# Fitting a nanobody to a DUF1858 protein surface

A largely helical protein surface that mixes nonpolar, polar and charged side chains poses a problem of both shape and chemistry: a binder must cover the greasy parts without crowding them or burying a charge that has no partner. Here the surface belongs to a DUF1858 domain-containing protein from an Elusimicrobiota bacterium, and the binder is a 116-residue nanobody.

Target sequence: MEEKIINPDWTLFEILEKYPQAENVLYSLGFAGVKNPVMKNTHARIMTLRKGCSHLGIEEKKVKEELEKAGFKISF

Starting nanobody: QVQLQESGGGLVQAGGSLRLSCVASGRSISELVMVWFRQAPGKERKFVAAILDEDTKYAESVKGRFTISRDNAKNTVHLQMNSLKPEDTAVYYCHSIIIETLDYYWGKGTQVTVSS

A model of the two together, with the target as the first chain:
Amino acid sequence: MEEKIINPDWTLFEILEKYPQAENVLYSLGFAGVKNPVMKNTHARIMTLRKGCSHLGIEEKKVKEELEKAGFKISF
Amino acid sequence: QVQLQESGGGLVQAGGSLRLSCVASGRSISELVMVWFRQAPGKERKFVAAILDEDTKYAESVKGRFTISRDNAKNTVHLQMNSLKPEDTAVYYCHSIIIETLDYYWGKGTQVTVSS
């Protein structure tokens, strides 16, 4: 049973605070700031996953697929 | 390349208000995360407020007193500071982060001094 639900309107900081194991998946999808300590304390605290997809041109379908492969659930 | 110019600092009595401005050039502020930091003498720079699109975030110490806003037509971000306290005394820095590249830039700072 899958119990790891990510809300796409959480900030990247909130996602990583709740699910640190999502860091590598998000990084590989193009969310480069999740591994940068400076950006974690500024950019990641205001950037939501949904907004990051829009601003960075990352497909929500791709994000959903990769997160689900890693054991998370997400609905955009 | 982003250049940032702060203005609006000064001396004000406790309880007063100031409005800081940060004019960006080189990129539209719609492509940037815009942030205010402050640095009190002898201390490290501390986060004050950030704006991205319609979303804002504030340090707990300024919530309810400070408001960050932007004017896209003038490529300017503002920090409205109300109910100022002596502990708000600091150099206030405008900081920007390019969303796509995560390159970042700092302004020169503007002094805010709140007398008791």

Every structure and outcome below is computed, and none has been confirmed by experiment. Numbering runs sequentially along each chain and follows no antibody scheme. Each mutant is made from, and compared with, the best design so far, called the template.

## I97T

Problem: Is the I97T mutant predicted to be a poorer binder than the starting nanobody?

Solution: No, it is predicted to be a better one. The starting nanobody, with isoleucine at this CDR3 position, has no reliable placement on the target. The mutant settles with T97 against target M39 and H43. Threonine keeps the branched shape but is smaller and more polar, which may suit a spot beside a histidine. I97T joins the template.

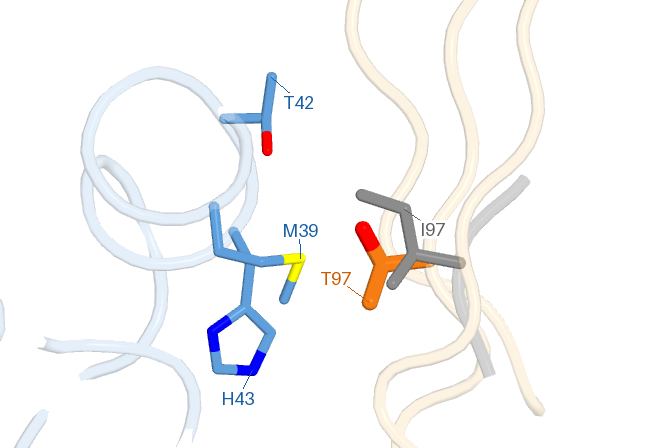
I97T near target M39, T42 and H43, with the old side chain gray, the new one orange and target residues blue. Each close-up shows one of several predicted models, with close polar atoms joined by dashes; the description keeps to bonds found in a majority of the models.

## L32V and D53G

Problem: Do L32V and D53G together strengthen or weaken the modelled complex?

Solution: They weaken it in the prediction, and no dependable binding mode remains. In the template, L32 of CDR1 has no steady target contact, whereas D53 of CDR2 forms a salt bridge with target K51 and a hydrogen bond to target H55. Glycine has no side chain for either, making D53G the likelier cause, though the mutations are not separated. Neither is kept.

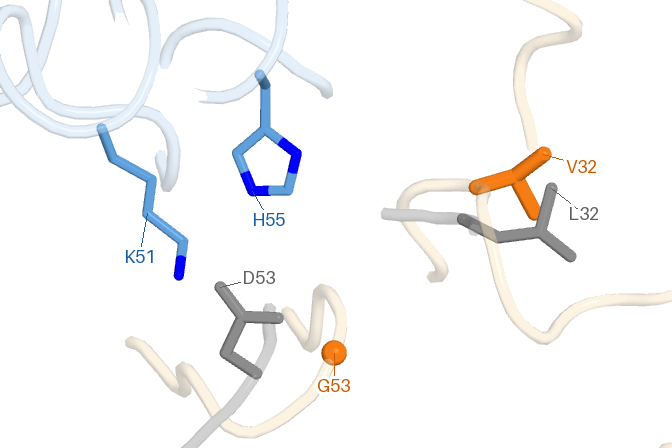
D53G and L32V, shown with target K51 and H55.

## T56V

Problem: What would you expect from applying T56V to the binder?

Solution: Expect roughly unchanged binding. T56 in CDR2 only grazes target I46, as does the similarly shaped valine, so trading a hydroxyl for a methyl probably buries little extra surface. A backbone hydrogen bond between binder L52 and target K51 disappears without evident cost. The template keeps threonine.

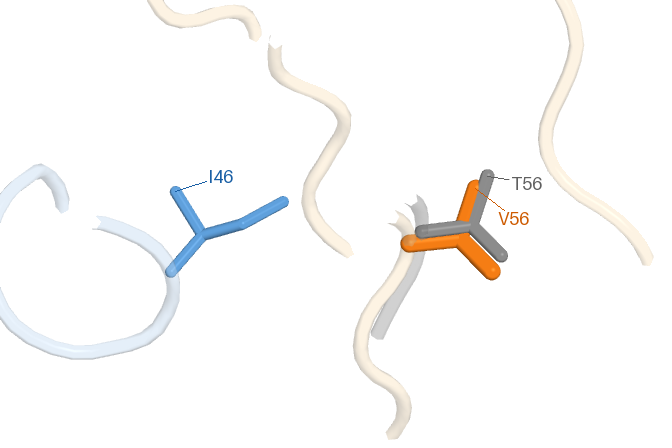
T56V beside target I46.

## D53E

Problem: Choose one label for the predicted effect of D53E: beneficial, detrimental or neutral.

Solution: Beneficial, as computed. Glutamate retains the salt bridge to target K51 and the hydrogen bond to target H55. Elsewhere, binder L102 shifts from target A32 to target L56, and binder L52 loses its backbone hydrogen bond to target K51. The contacts alone do not explain the gain, but an extra methylene may let the carboxylate reach its partners more comfortably. D53E is carried forward.

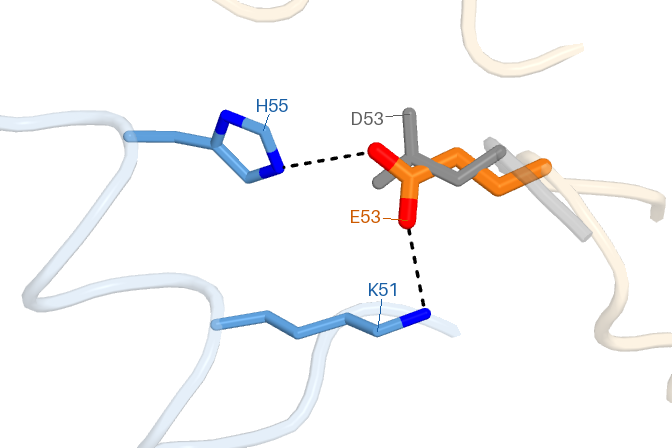
D53E with target K51 and H55.

## L102T

Problem: Should the L102T mutant bind less well than the template?

Solution: Yes, it is predicted to be a poorer binder. L102 in CDR3 rests against target M39, H43 and L56, and threonine reaches only M39 of these. The shorter, more polar side chain probably leaves part of the patch uncovered. Leucine stays.

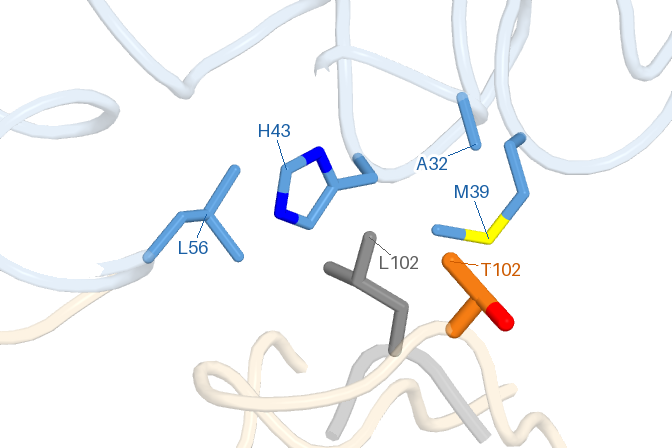
L102T with target A32, M39, H43 and L56.

## L52Y and E54Q

Problem: Is the modelled complex strengthened or weakened by L52Y with E54Q?

Solution: It is predicted to be weakened. In CDR2, tyrosine preserves the packing of L52 against target I46 and M47, and adds packing and a hydrogen bond with target H55. Neutral Q54, however, gives up the salt bridge from E54 to target K51. Binder L102 also leaves target L56, and binder W106 leaves target V38. The lost charge pair may outweigh the new hydrogen bond, although the bulkier tyrosine could share the blame. Both mutations are dropped.

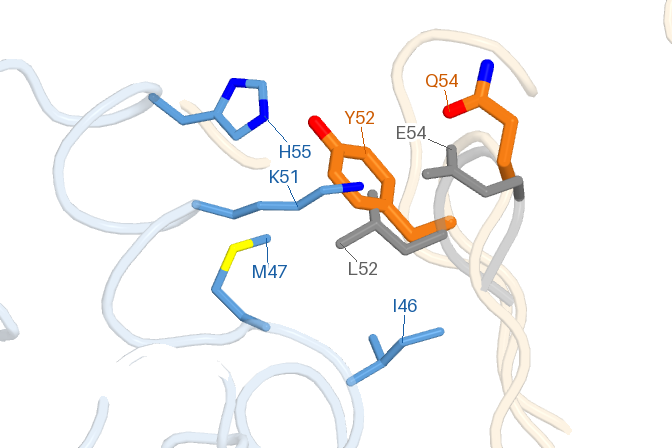
L52Y and E54Q with target I46, M47, K51 and H55.

## A50V

Problem: What should happen to binding if the template receives A50V?

Solution: Expect weaker binding, most likely. A50 in CDR2 already touches target I46, and valine finds no additional partner. Binder L102 moves from target L56 to A32, while binder W106 loses target V38. These shifts suggest that the added methyl groups nudge a close-fitting interface out of position. Alanine is retained.

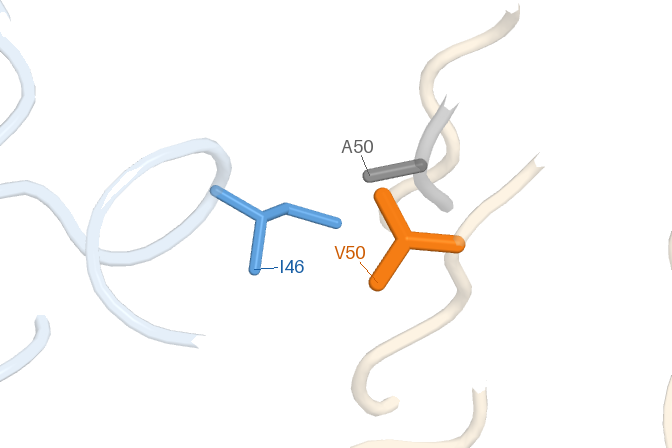
A50V beside target I46.

## K57R and T97I

Problem: Is the combination of K57R and T97I best labelled beneficial, detrimental or neutral?

Solution: Detrimental, by a large predicted margin. In the template, K57 of CDR2 forms a salt bridge with target E14 and lies against target I46, while T97 meets target M39 and H43. The mutant cannot be placed with confidence. Restoring the isoleucine of the equally unsettled starting design is the natural suspect, but this pair does not isolate it. The template is unchanged.

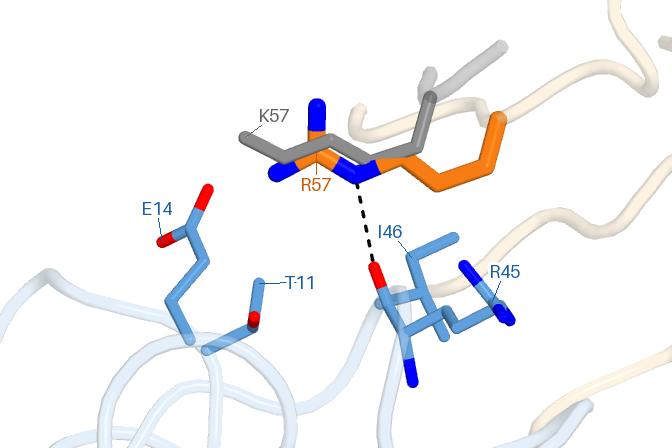
K57R with target T11, E14, R45 and I46.

## A50L

Problem: Does A50L give a poorer predicted binder than the template?

Solution: Yes, a far poorer one is predicted. Alanine fits against target I46, whereas with leucine no convincing complex forms. Since valine hurts and the larger leucine hurts more, position 50 seems to have room only for a very small side chain. A50 stays.

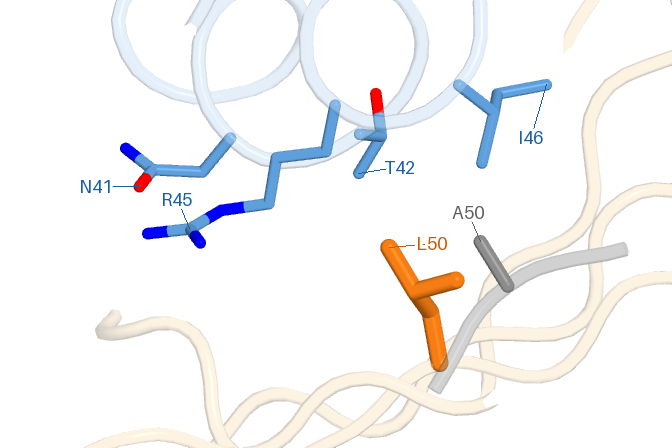
A50L with target N41, T42, R45 and I46.

## K57R and L102F

Problem: Does pairing K57R with L102F strengthen or weaken the complex?

Solution: It strengthens the modelled complex. R57 keeps the salt bridge to target E14 and the contact with target I46, adding packing against target T11 and E14 and a hydrogen bond to the backbone of target D9. F102 still covers target M39 and H43, and exchanges target L56 for A32 and G33. Binder V33 gains target I46, while binder T97 and W106 lose target H43 and V38, respectively.

Arginine offers more hydrogen-bond donors than lysine, and a flat ring can lie close over alanine and glycine, so either mutation could supply the gain. Both enter the template.

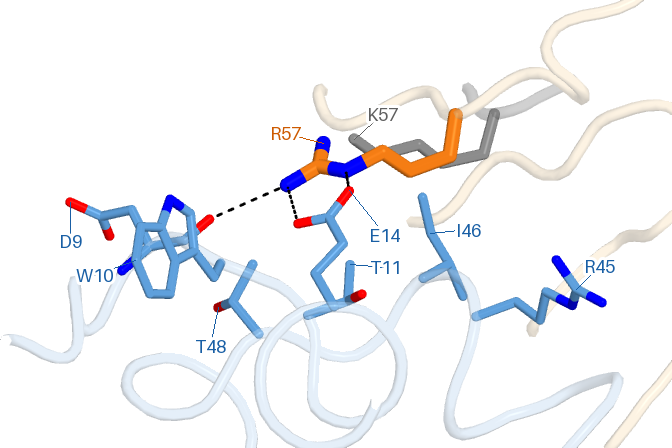
K57R with target D9, W10, T11, E14, R45, I46 and T48.

## E53Q and Y104I

Problem: What would you expect of a mutant carrying E53Q and Y104I?

Solution: Expect much weaker binding. In the template, E53 engages target K51 and H55, and Y104 of CDR3 lies on target V38 and M39. The mutant has no trustworthy placement. It loses a charge and an aromatic ring at once, and either loss could be responsible. Neither mutation is adopted.

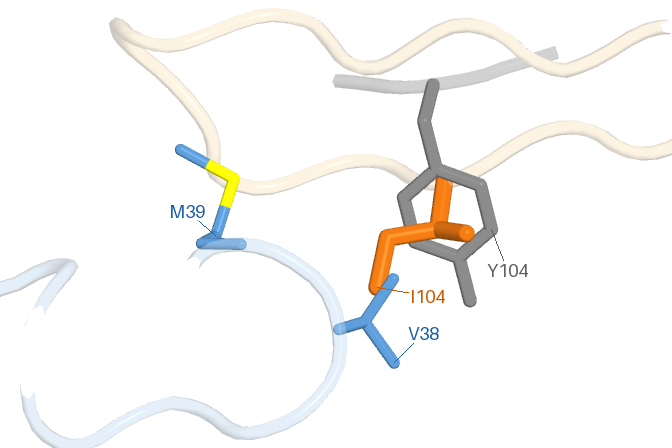
Y104I with target V38 and M39.

## Y104D

Problem: Which label suits Y104D: beneficial, detrimental or neutral?

Solution: Strongly detrimental, as predicted here. Tyrosine covers target V38 and M39, but aspartate merely brushes V38. A short, charged group is probably a poor match for this nonpolar patch.

The changes spread across the interface. Binder F37 loses target N41, binder A50 loses target I46, and binder E54 loses its salt bridge to target K51. New contacts from binder T97 to target H43 and from binder I99 to target M39 and L56 do not compensate. Y104 remains.

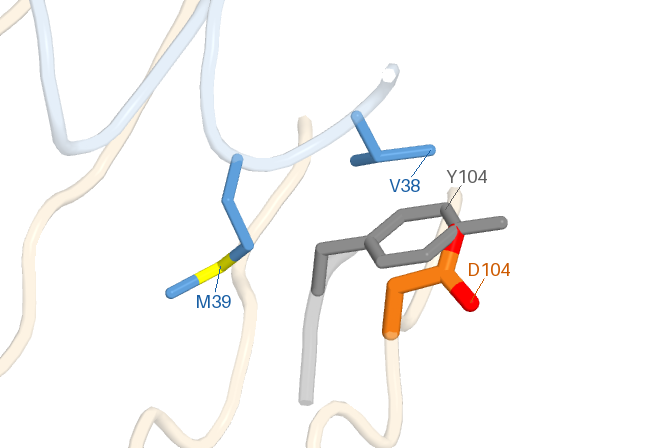
Y104D with target V38 and M39.

## F102S

Problem: Is the F102S mutant expected to be a poorer binder than the template?

Solution: Yes, its predicted binding is far poorer. Phenylalanine spans target A32, G33, M39 and H43, while serine scarcely reaches M39. Binder T97 regains target H43, but binder V33 loses target I46 and the salt bridge from binder E54 to target K51 breaks. Loss of nonpolar coverage is the likely cause, and F102 stays.

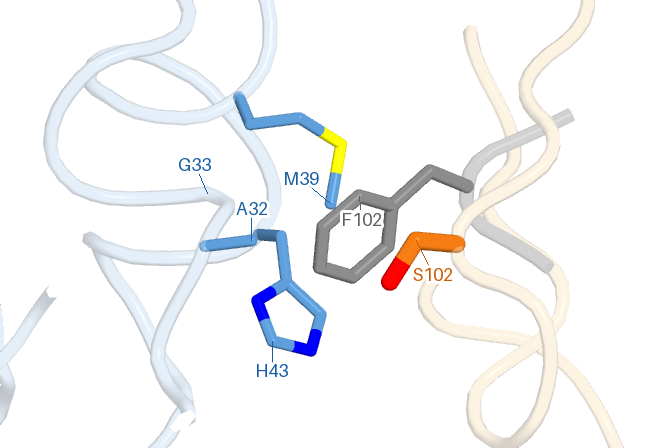
F102S with target A32, G33, M39 and H43.

## F102V

Problem: Does F102V make the complex stronger or weaker?

Solution: Much weaker, as modelled. Of the ring's partners, valine retains only target A32. Binder V33, E54 and R57 also lose their respective contacts with target I46, K51 and T11. Valine is nonpolar, so hydrophobicity without reach appears insufficient here. The mutation is discarded.

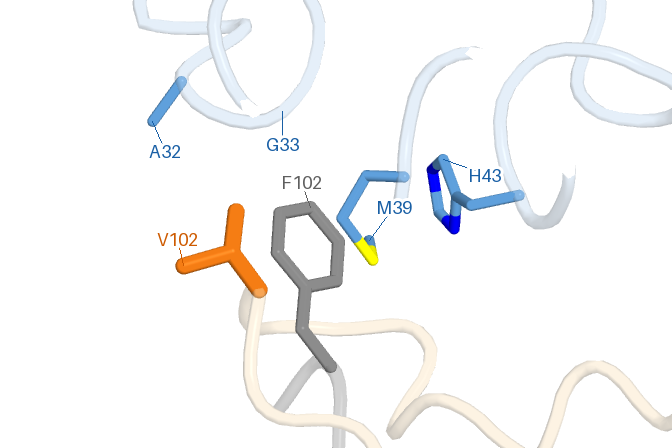
F102V with target A32, G33, M39 and H43.

## F102T

Problem: How would you expect binding to respond to F102T?

Solution: Expect it to weaken greatly. The ring's broad footprint shrinks to target M39 alone, the same contact seen with L102T. Serine, valine and threonine differ in polarity yet all fall far short of phenylalanine, which points to size as their shared deficit. The template keeps F102.

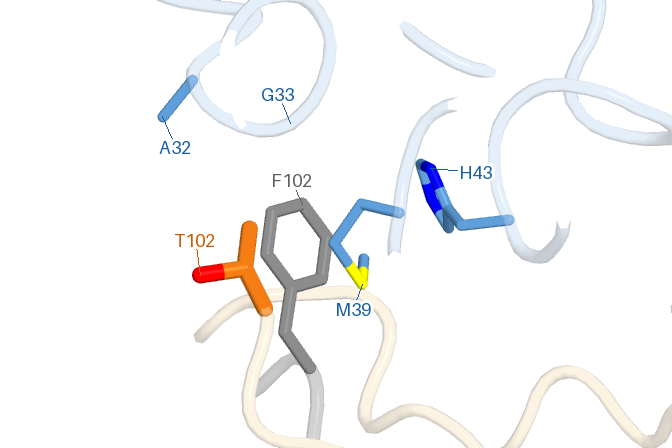
F102T with target A32, G33, M39 and H43.

## V35Q

Problem: Classify V35Q as beneficial, detrimental or neutral.

Solution: Detrimental, with a large predicted loss. V35 in CDR1 sits against target T42, and with glutamine the nanobody finds no reliable position. The longer side chain may crowd this spot or bury an amide without hydrogen-bond partners. Valine is kept.

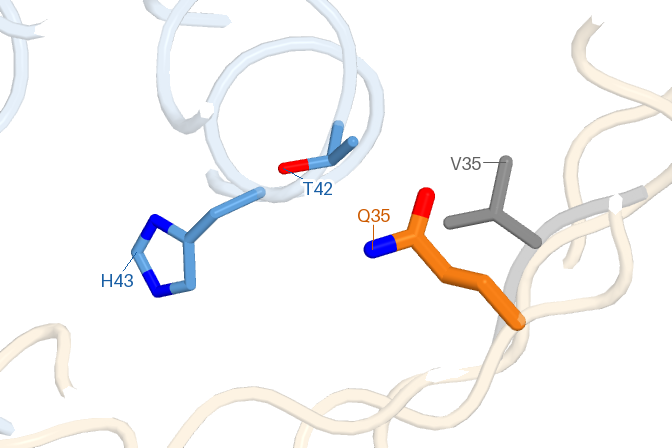
V35Q with target T42 and H43.

## V33I

Problem: Is the V33I mutant a poorer predicted binder than the template?

Solution: No, it is predicted to bind better. Valine and isoleucine at this CDR1 position both touch target H43 and I46, so a change of partners cannot explain the gain. The extra carbon may fill the space between them more fully. V33I joins the template.

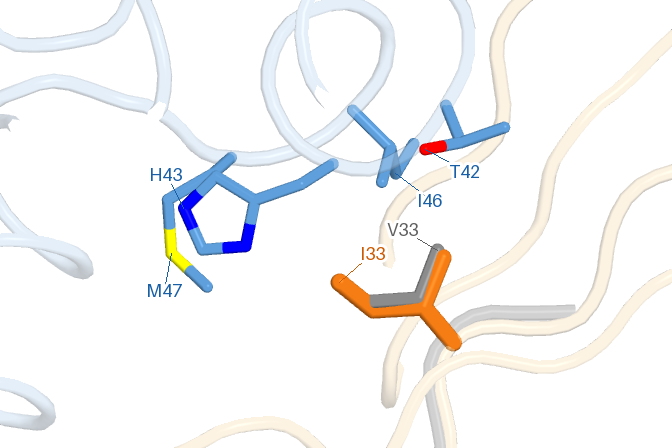
V33I with target T42, H43, I46 and M47.

## What this target wants from a binder

The best design combines V33I, D53E, K57R, I97T and L102F. It has a confidently modelled interface and is predicted to bind far better than the starting nanobody.

Final sequence: QVQLQESGGGLVQAGGSLRLSCVASGRSISELIMVWFRQAPGKERKFVAAILEEDTRYAESVKGRFTISRDNAKNTVHLQMNSLKPEDTAVYYCHSTIIETFDYYWGKGTQVTVSS

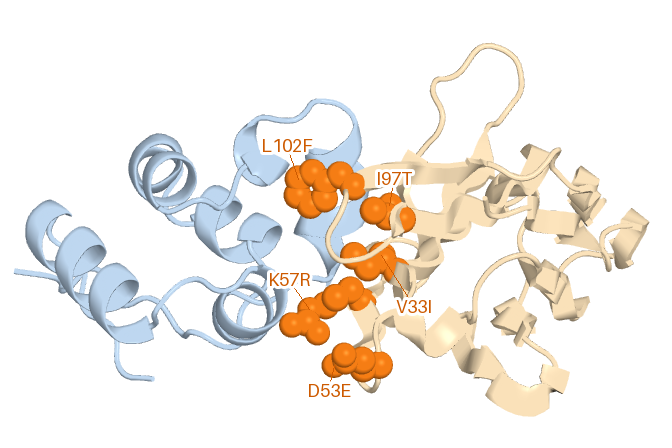
The whole final complex, with the target pale blue, the binder pale orange and side chains that differ from the start as orange spheres.

The predictions favor broad side chains in CDR3, with F102 over target A32, G33, M39 and H43, and Y104 over target V38 and M39. Nearby, at binder position 97, they prefer threonine to isoleucine.

Around target T42, H43 and I46, they favor nonpolar binder residues of closely matched size: isoleucine at 33, valine at 35 and alanine at 50. Binder L52 extends this packing to target M47, while framework residues F37 and F47 meet target N41, T42 and R45.

In CDR2 they favor complementary charges. Binder E53, E54 and D55 all pair with target K51, and binder R57 pairs with target E14, although arginine's advantage appears only alongside L102F.

The predictions argue against extra bulk at binder position 50, glutamine at 35, short side chains at 102 and aspartate at 104. Removing the acid at 53 or 54 also looks unfavorable, though that evidence comes only from double mutants.